Student: The target is a copper amine oxidase-like N-terminal domain-containing protein, possibly just one domain of it: MRKNILIFALLSALSFSCINTPANLKNEEGQYVARNGKVIVHLDKQATDLFYPSLKYLADDLGAQITYSSKTKLAMQGKLDKGYEVSIELEQKLKSVCEVRVYSSRHKKPNDILSNQVISELLPLLQ

The starting binder is a nanobody: QVQLQESGGGLVQAGGSLRLSCAASGNIFSDEVVGWYRQAPGKEREFVAAIAGEVNTVYADSVKGRFTISRDNAKNTVYLQMNSLKPEDTAVYYCASKNDKYWGQGTQVTVSS

Folding the sequences together gives this model.
């Protein structure tokens, strides 16, 4: 039975590097880079002010079908064709600093490409 | 319980540099966003800079290009390198974490003309 070996090898390689490496790396061009489907950015904004602009981006610009949204939890999720899903979470980390967390998957597996697209399109709209 | 302690303030001439430190007790800094704020006499406290993880930084427009925030997780310490200082930078500088739940007592920076 190779299921445990595959899971362990993938988790050990990805988990070891990802757990011990900051999730907020940038590439050599200064662009945010998703890891394990996730990208995290920080803005000197109020999370409550970013909720509806983020939701509008998911629904209108990305074209996702909104499957969850909560102003109280500052979180939202949307589905796209071909098994793509995106979630956005917002959290106030300092009185003046909001953390924006984007996670994307395709068929339940992390998808860096979509998360990189989302953050590159979303950030200009939140500033 | 977390305690924050700022140090490194002082008197410096315009155009000069200072490096502030914010040391924390406990292990709060490895996962937290840590920020610097400042308050000049008669003004409200204003945001200066913040760092999350090792490289994610946010700066107020008034300090971009002059100030650099960094952290050393092994020392549980965050630094604010302040270059090209101006008299308008004169203030008490505070570090904060956990949505402003924890604050230091502040360190005075005075920039003379």
């Amino acid at each position: 039975m190779r299921k445990n070996i595959l899971i362990f090898a993938l988790l050990s390689a990805l988990s070891f590097s990802c757990i011990n490496t900051p999730a907020n790396l940038k590439n050599e061009e200064g662009q945010y880079v998703a890891r394990n489907g996730k990208v995290i950015v920080h803005l000197d904004k109020q999370a409550t002010d970013l909720f509806y602009p983020s939701l509008k981006y998911l629904a209108d610009d990305l074209g996702a079908q909104i499957t969850y949204s909560s102003k109280t939890k500052l979180a939202m999720q949307g589905k796209l064709d071909k098994g793509y899903e995106v979630s956005i979470e917002l959290e106030q980390k300092l009185k003046s600093v909001c953390e924006v967390r984007v996670y994307s998957s395709r068929h339940k597996k992390p998808n860096d490409i979509l998360s990189n697209q989302v953050i590159s399109e979303l950030l200009p709209l939140l500033q | 319980q977390v305690q924050l302690q700022e140090s490194g303030g002082g008197l410096v001439q315009a155009g000069g540099s200072l490096r502030l430190s914010c040391a924390a007790s406990g292990n709060i800094f490895s996962d937290e966003v840590v920020g610097w704020y400042r308050q000049a006499p008669g003004k409200e406290r204003e945001f200066v800079a913040a760092i999350a993880g090792e490289v994610n930084t946010v700066y107020a427009d008034s300090v971009k290009g002059r100030f650099t925030i960094s952290r050393d997780n092994a020392k549980n310490t965050v630094y604010l390198q302040m270059n090209s200082l101006k008299p308008e930078d004169t203030a008490v500088y505070y570090c904060a974490s956990k949505n402003d739940k924890y604050w230091g007592q502040g360190t005075q920076v005075t920039v003379s003309s």

How does it sit, with each chain numbered sequentially rather than by an antibody scheme?

Tutor: All the structures and binding effects here are computed predictions, not experimental findings. The binder lies against target strands and their adjoining loops. Its CDR2 residues A52, N56 and V58 meet target I40, H42 and D44, while CDR1's V33 rests on target K93 and L94. Framework Y37 hydrogen-bonds to target S96, and framework F47 covers target D44, S96 and V97. In CDR3, N99 and D100 hydrogen-bond to the target backbone at K93 and K95.

Student: Binder A52 rests against target H42. Is A52G predicted to strengthen or weaken binding?

Tutor: Predicted to strengthen it, so it joins the parent sequence, the running best on which each step builds. Glycine hardly reaches target H42, but binder V33 and N56 now lie against that histidine. Removing the methyl may let them settle closer.

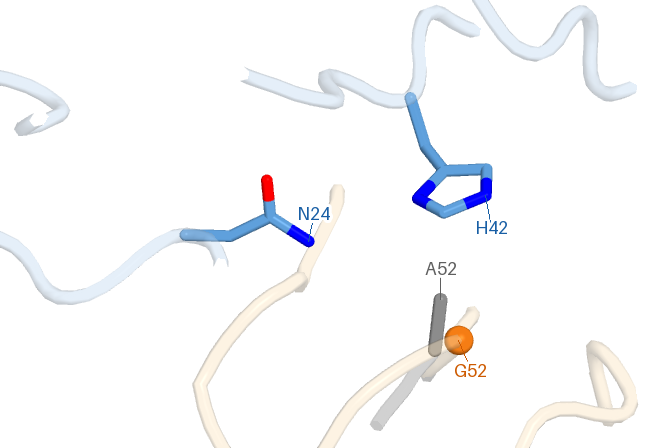
A52G near target N24 and H42, with the old side chain gray, the new orange and target residues blue. These views use one predicted model apiece and draw its polar contacts as dashes; some don't hold up in repeat predictions, and the text doesn't count them.

Student: G35 in CDR1 just grazes target L94. Would you tag G35E better, worse or tie?

Tutor: Far worse, by prediction. No reliable bound arrangement emerges. Possibly there is no room for a long, charged side chain beside that leucine.

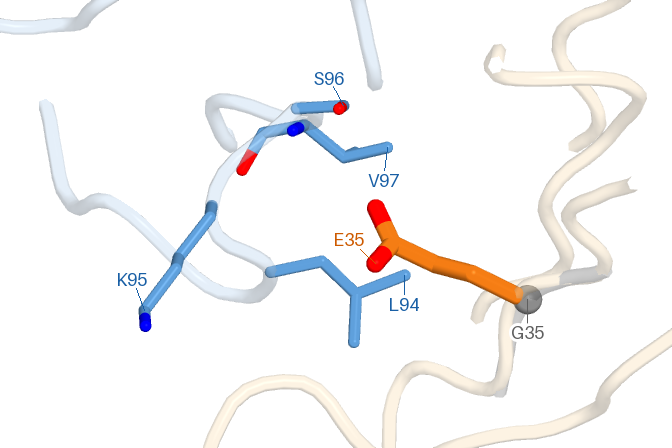
G35E laid onto the earlier pose, with target L94, K95, S96 and V97.

Student: Binder N56 hydrogen-bonds to target H42 and the backbone of target I40. What is the impact of N56S?

Tutor: Predicted binding strength increases, and the edit is kept. Serine gives up the bond to target I40 but bonds to both the side chain and backbone of H42. Its shorter reach seems to suit this strand.

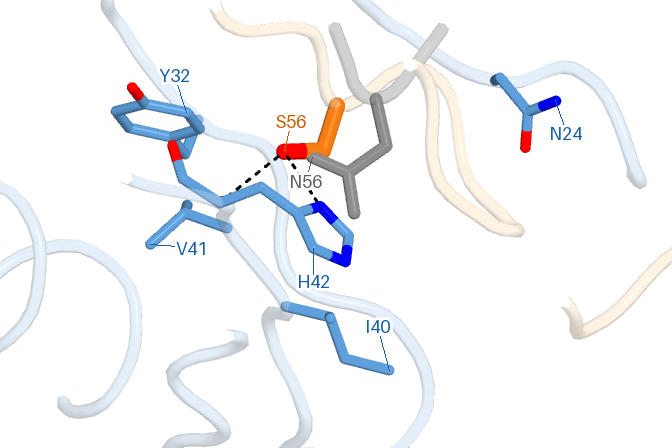
N56S with target N24, Y32, I40, V41 and H42.

Student: Binder D100 lies against target K95 and bonds to its backbone. How would D100G change the interaction?

Tutor: It is expected to weaken it greatly. The binder can no longer be placed with confidence. Glycine removes the bonding side chain and may also loosen CDR3.

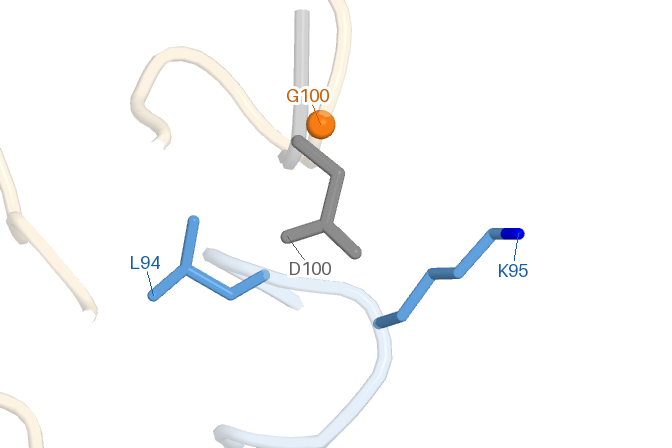
D100G beside target L94 and K95.

Student: Binder V33 nestles among target H42, K93 and L94. Is V33L likely to hurt?

Tutor: Yes, it is predicted to hurt badly. Leucine additionally reaches target V97, but binder S56 loses its bond to the target H42 backbone. The extra bulk may prop the surfaces apart.

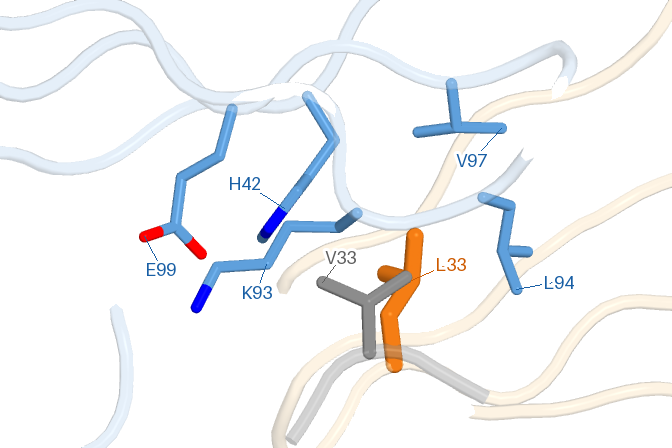
V33L among target H42, K93, L94, V97 and E99.

Student: Binder V58 contacts target H42, L43, D44 and V97. Should V58Y strengthen or weaken binding?

Tutor: It is predicted to weaken it sharply. The binder shifts, leaving tyrosine on only target L43 and D44. Binder D31 gains a backbone bond to target K93, but binder V33, F47 and S56 each lose contact at H42 or D44 on the target. The ring is probably too large.

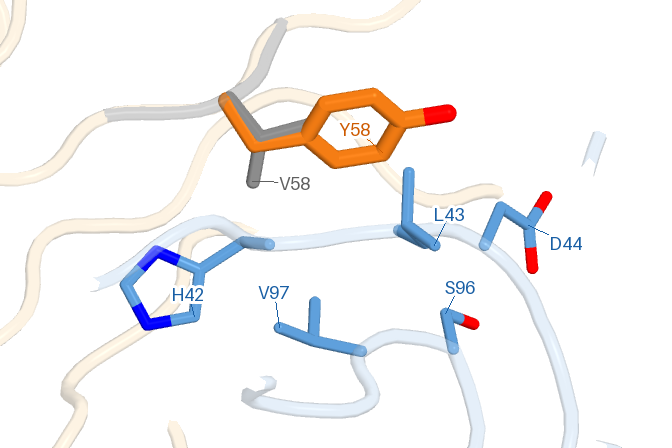
V58Y near target H42, L43, D44 and V97, with the old binder laid onto the new pose.

Student: Back to binder D100, bonded to the target K95 backbone. Is D100E better, worse or a tie?

Tutor: Worse, as modelled. Glutamate keeps that bond and adds contact with target L94, while binder N99 leans on target K93. The longer arm may hold the acid less favorably, though the contacts show no obvious loss.

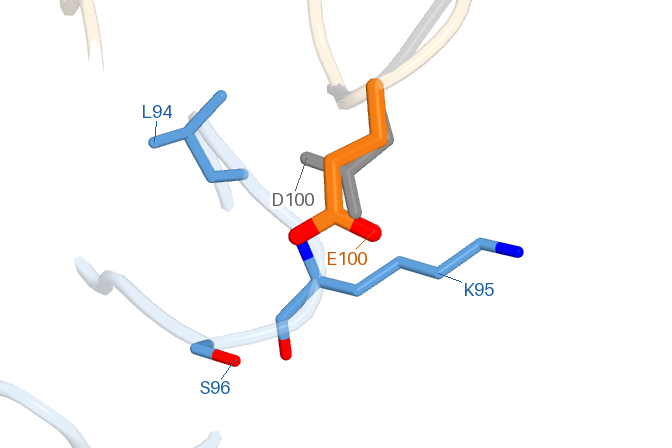
D100E with target L94, K95 and S96.

Student: What impact does V33I have, where the binder's valine meets target H42, K93 and L94?

Tutor: Computed binding strength decreases steeply. Isoleucine retains those neighbors and adds target V97, as leucine does. Together the two edits suggest that one extra carbon overfills this space.

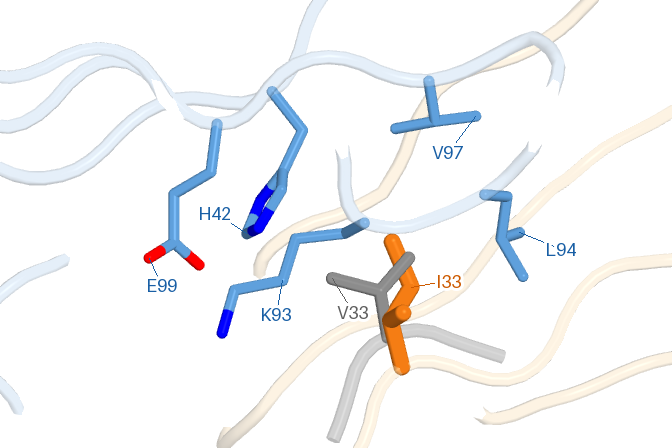
V33I among target H42, K93, L94, V97 and E99.

Student: K98 in CDR3 only brushes target K93 and L94. How would K98D change the interaction?

Tutor: It isn't expected to change it much, so the parent sequence stays. Aspartate is just as peripheral, which may be why reversing the charge near a target lysine gains nothing.

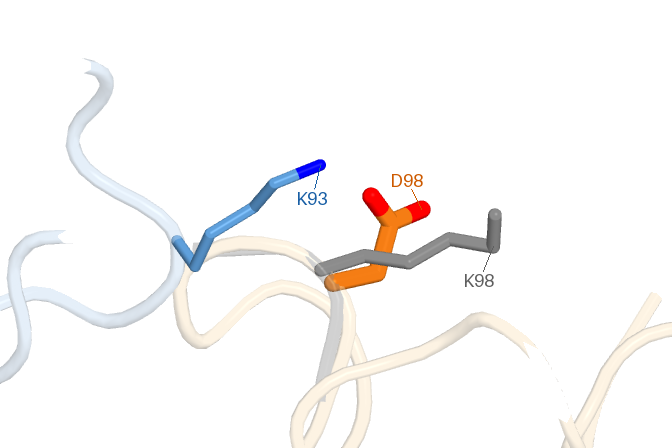
K98D near target K93.

Student: Its CDR3 neighbor S97 scarcely meets target L94. Is S97F likely to hurt?

Tutor: No, predicted binding stays about the same, and serine remains. Even the large ring hardly engages the leucine, so it apparently adds little useful surface.

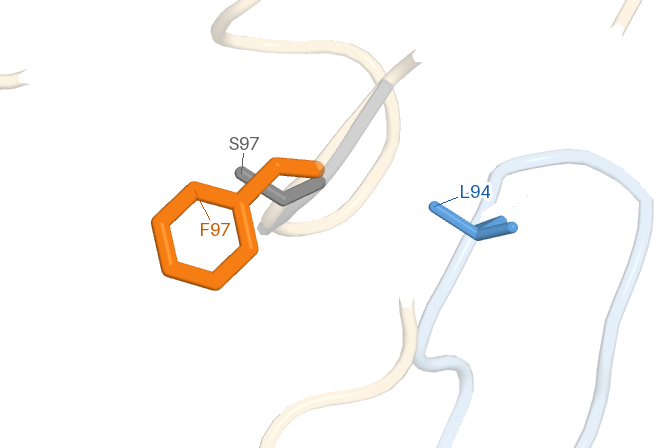
S97F near target L94.

Student: T57 in CDR2 has only glancing contact with target H42. Does T57Q strengthen or weaken binding?

Tutor: Neither; predicted binding holds steady, and the edit is dropped. Glutamine hydrogen-bonds to target K26, and its backbone to target Y32. Such bonds may merely replace ones made with water.

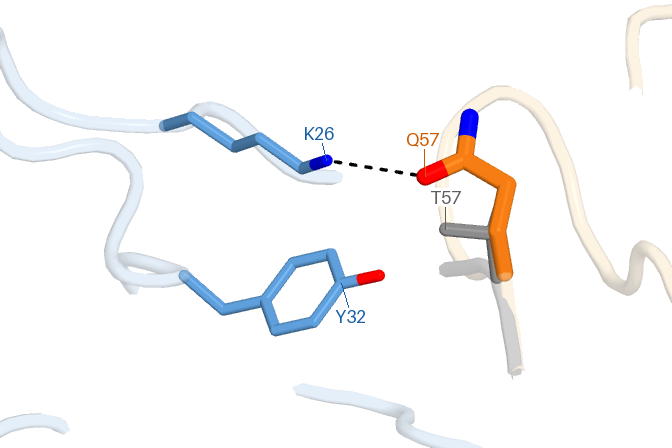
T57Q with target K26 and Y32.

Student: And T57S, at that same threonine skimming target H42: better, worse or tie?

Tutor: A predicted tie, so threonine stays. Serine only grazes target Y32 and H42. This position seems to tolerate different neutral polar residues.

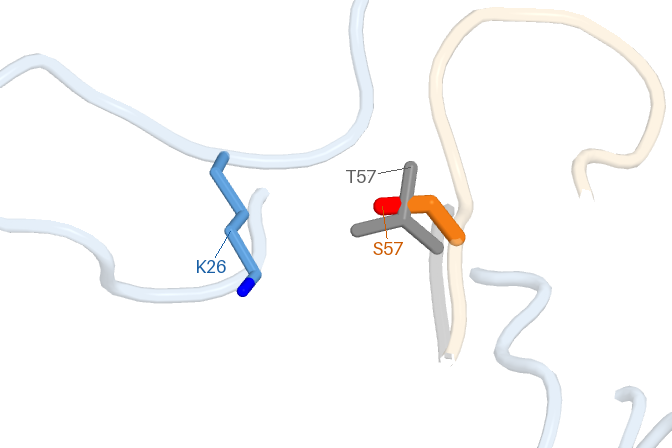
T57S near target K26.

Student: F29 in CDR1 makes no consistent contact with the target. What is the impact of F29S?

Tutor: Modelled binding strength increases, and F29S enters the parent sequence. Serine makes no consistent contact either, so the interface doesn't explain the gain. An effect on CDR1's shape is one possibility.

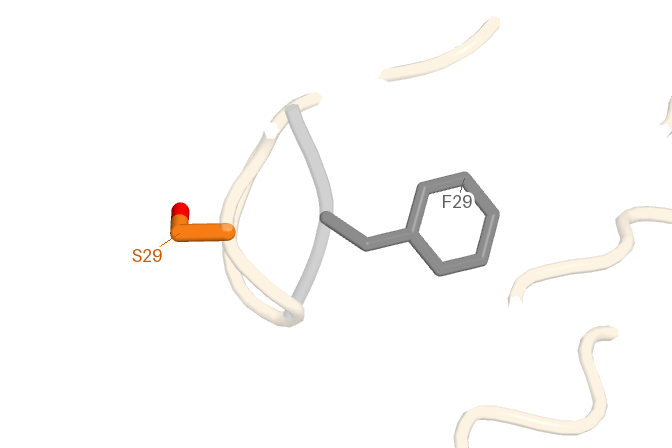
F29S, with no target residue close enough to draw.

Student: Binder S56 bonds to the side chain and backbone of target H42. How would S56L change things?

Tutor: It would greatly weaken predicted binding. Leucine rests on target I40 and H42 but loses both bonds, and binder V33 slips off that histidine. Hydrophobic contact appears a poor substitute for the hydroxyl.

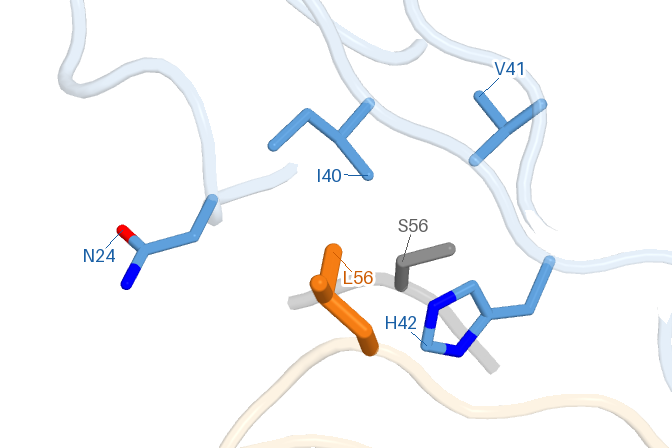
S56L with target N24, I40, V41 and H42.

Student: V55 in CDR2 has no lasting contact with the target. Could you tell me whether V55N is likely to hurt?

Tutor: No, the modelled interaction stays much the same, and valine is retained. Asparagine finds no steady partner either, so polarity probably matters little here.

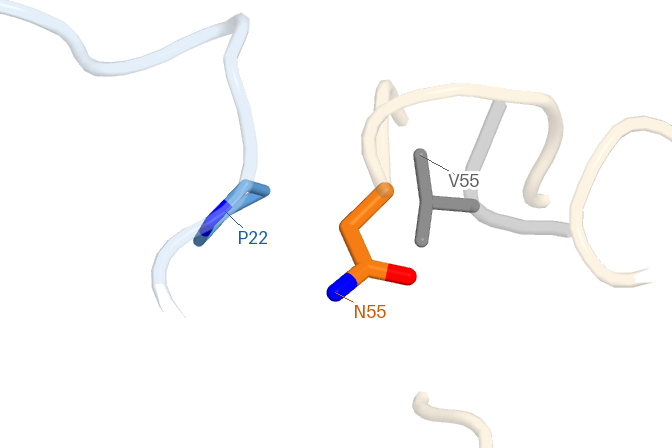
V55N near target P22.

Student: Binder D100 still holds the target K95 backbone. Is D100Q predicted to strengthen or weaken binding?

Tutor: To weaken it severely, with no dependable placement of the binder. Glutamine is close to glutamate in size but neutral. Since glutamate costs less than either glutamine or glycine, negative charge likely matters beside this lysine.

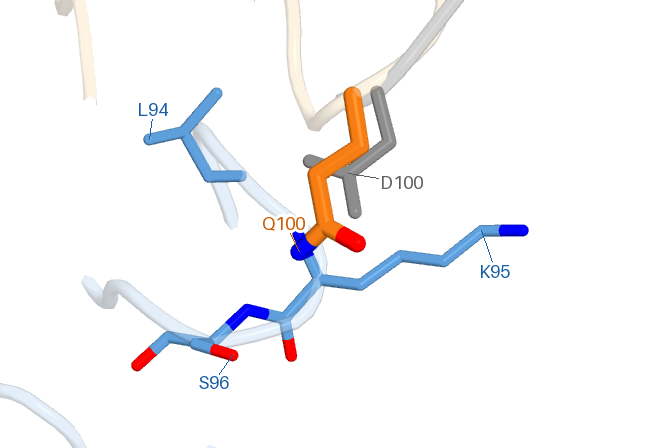
D100Q laid onto the earlier pose, with target L94, K95 and S96.

Student: S56D replaces the binder serine that bonds to target H42. Better, worse or tie?

Tutor: Worse, in the prediction. Aspartate keeps those bonds, adds others to target N24 and Y32, and touches target V41. The cost of partly burying a charge may outweigh the added contacts.

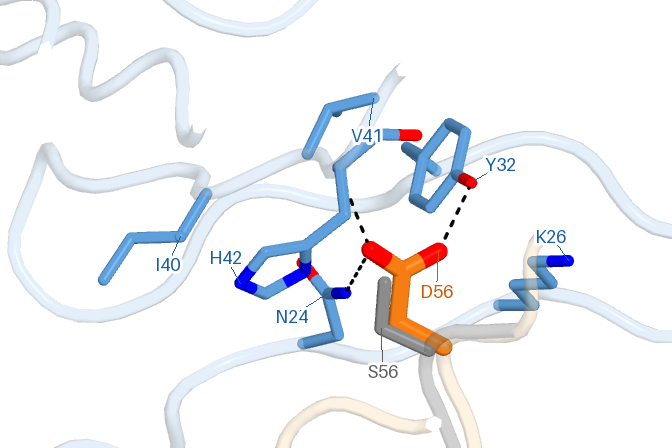
S56D near target N24, Y32, V41 and H42, with the old binder laid onto the new pose.

Student: Binder G52 is only just in touch with target H42. What impact does G52E have?

Tutor: Predicted binding strength falls a long way, and no convincing complex forms. With glycine also ahead of alanine, the likely lesson is that this spot has little room for a side chain.

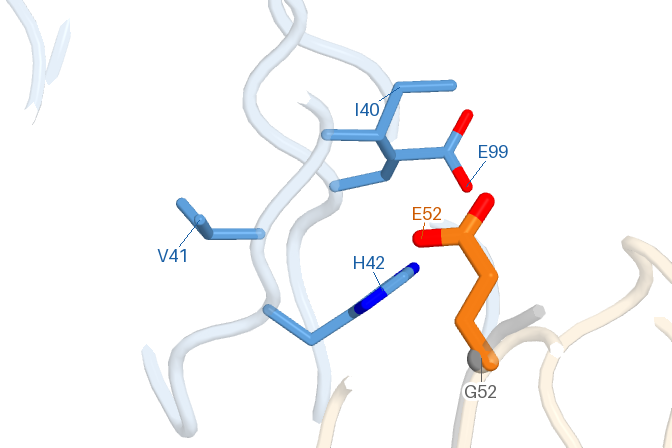
G52E laid onto the earlier pose, with target I40, V41, H42 and E99.

Student: Binder V58 sits against target H42, L43, D44 and V97. How would V58F change the interaction?

Tutor: It is expected to weaken it greatly. Phenylalanine keeps those neighbors, binder S56 gains a bond to target N24, and binder N99 meets target Q92. However, binder F47 leaves target D44, and S56 loses the target H42 backbone. Tyrosine causes those losses too, suggesting that a ring here crowds its neighbors.

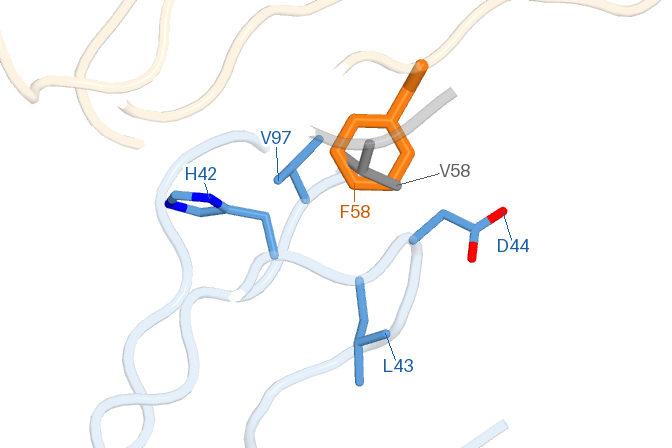
V58F with target H42, L43, D44 and V97.

Student: Which design comes out best overall?

Tutor: A52G/N56S/F29S, predicted to bind far better than the start, with moderate confidence in its modelled interface: QVQLQESGGGLVQAGGSLRLSCAASGNISSDEVVGWYRQAPGKEREFVAAIGGEVSTVYADSVKGRFTISRDNAKNTVYLQMNSLKPEDTAVYYCASKNDKYWGQGTQVTVSS

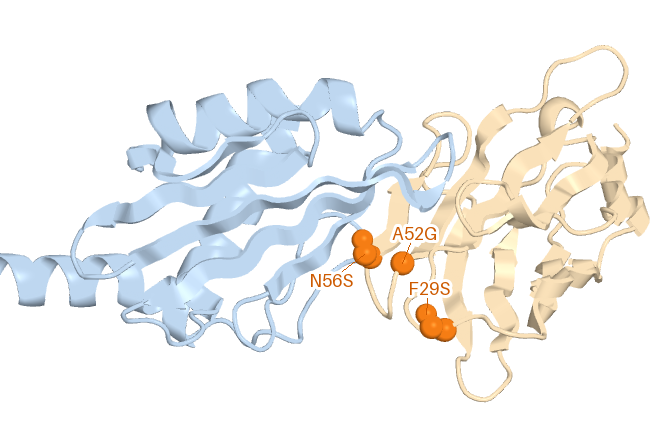
The whole final complex, with the target pale blue, the binder pale orange and side chains changed by A52G/N56S/F29S as orange spheres.

Student: So what does this target want from a binder?

Tutor: The predictions favor a close fit made with compact side chains. Around target H42, they favor glycine at binder position 52, serine's small neutral hydroxyl at 56, and valines at 33 and 58. Beside target K95 they favor a short acid, binder D100. Binder Y37 and F47 around target S96, and binder N99 on the target backbone, also carry the interface, though no step tests them.

They argue against enlarging either valine, putting glutamate at binder 35 or 52, using leucine or aspartate at 56, or removing the charge at 100. The edits tried at binder 55, 57, 97 and 98 make little difference, while serine at 29 is favored without steady target contact. Added contacts alone are a poor guide, especially when they cost the hydrogen bond to the target H42 backbone.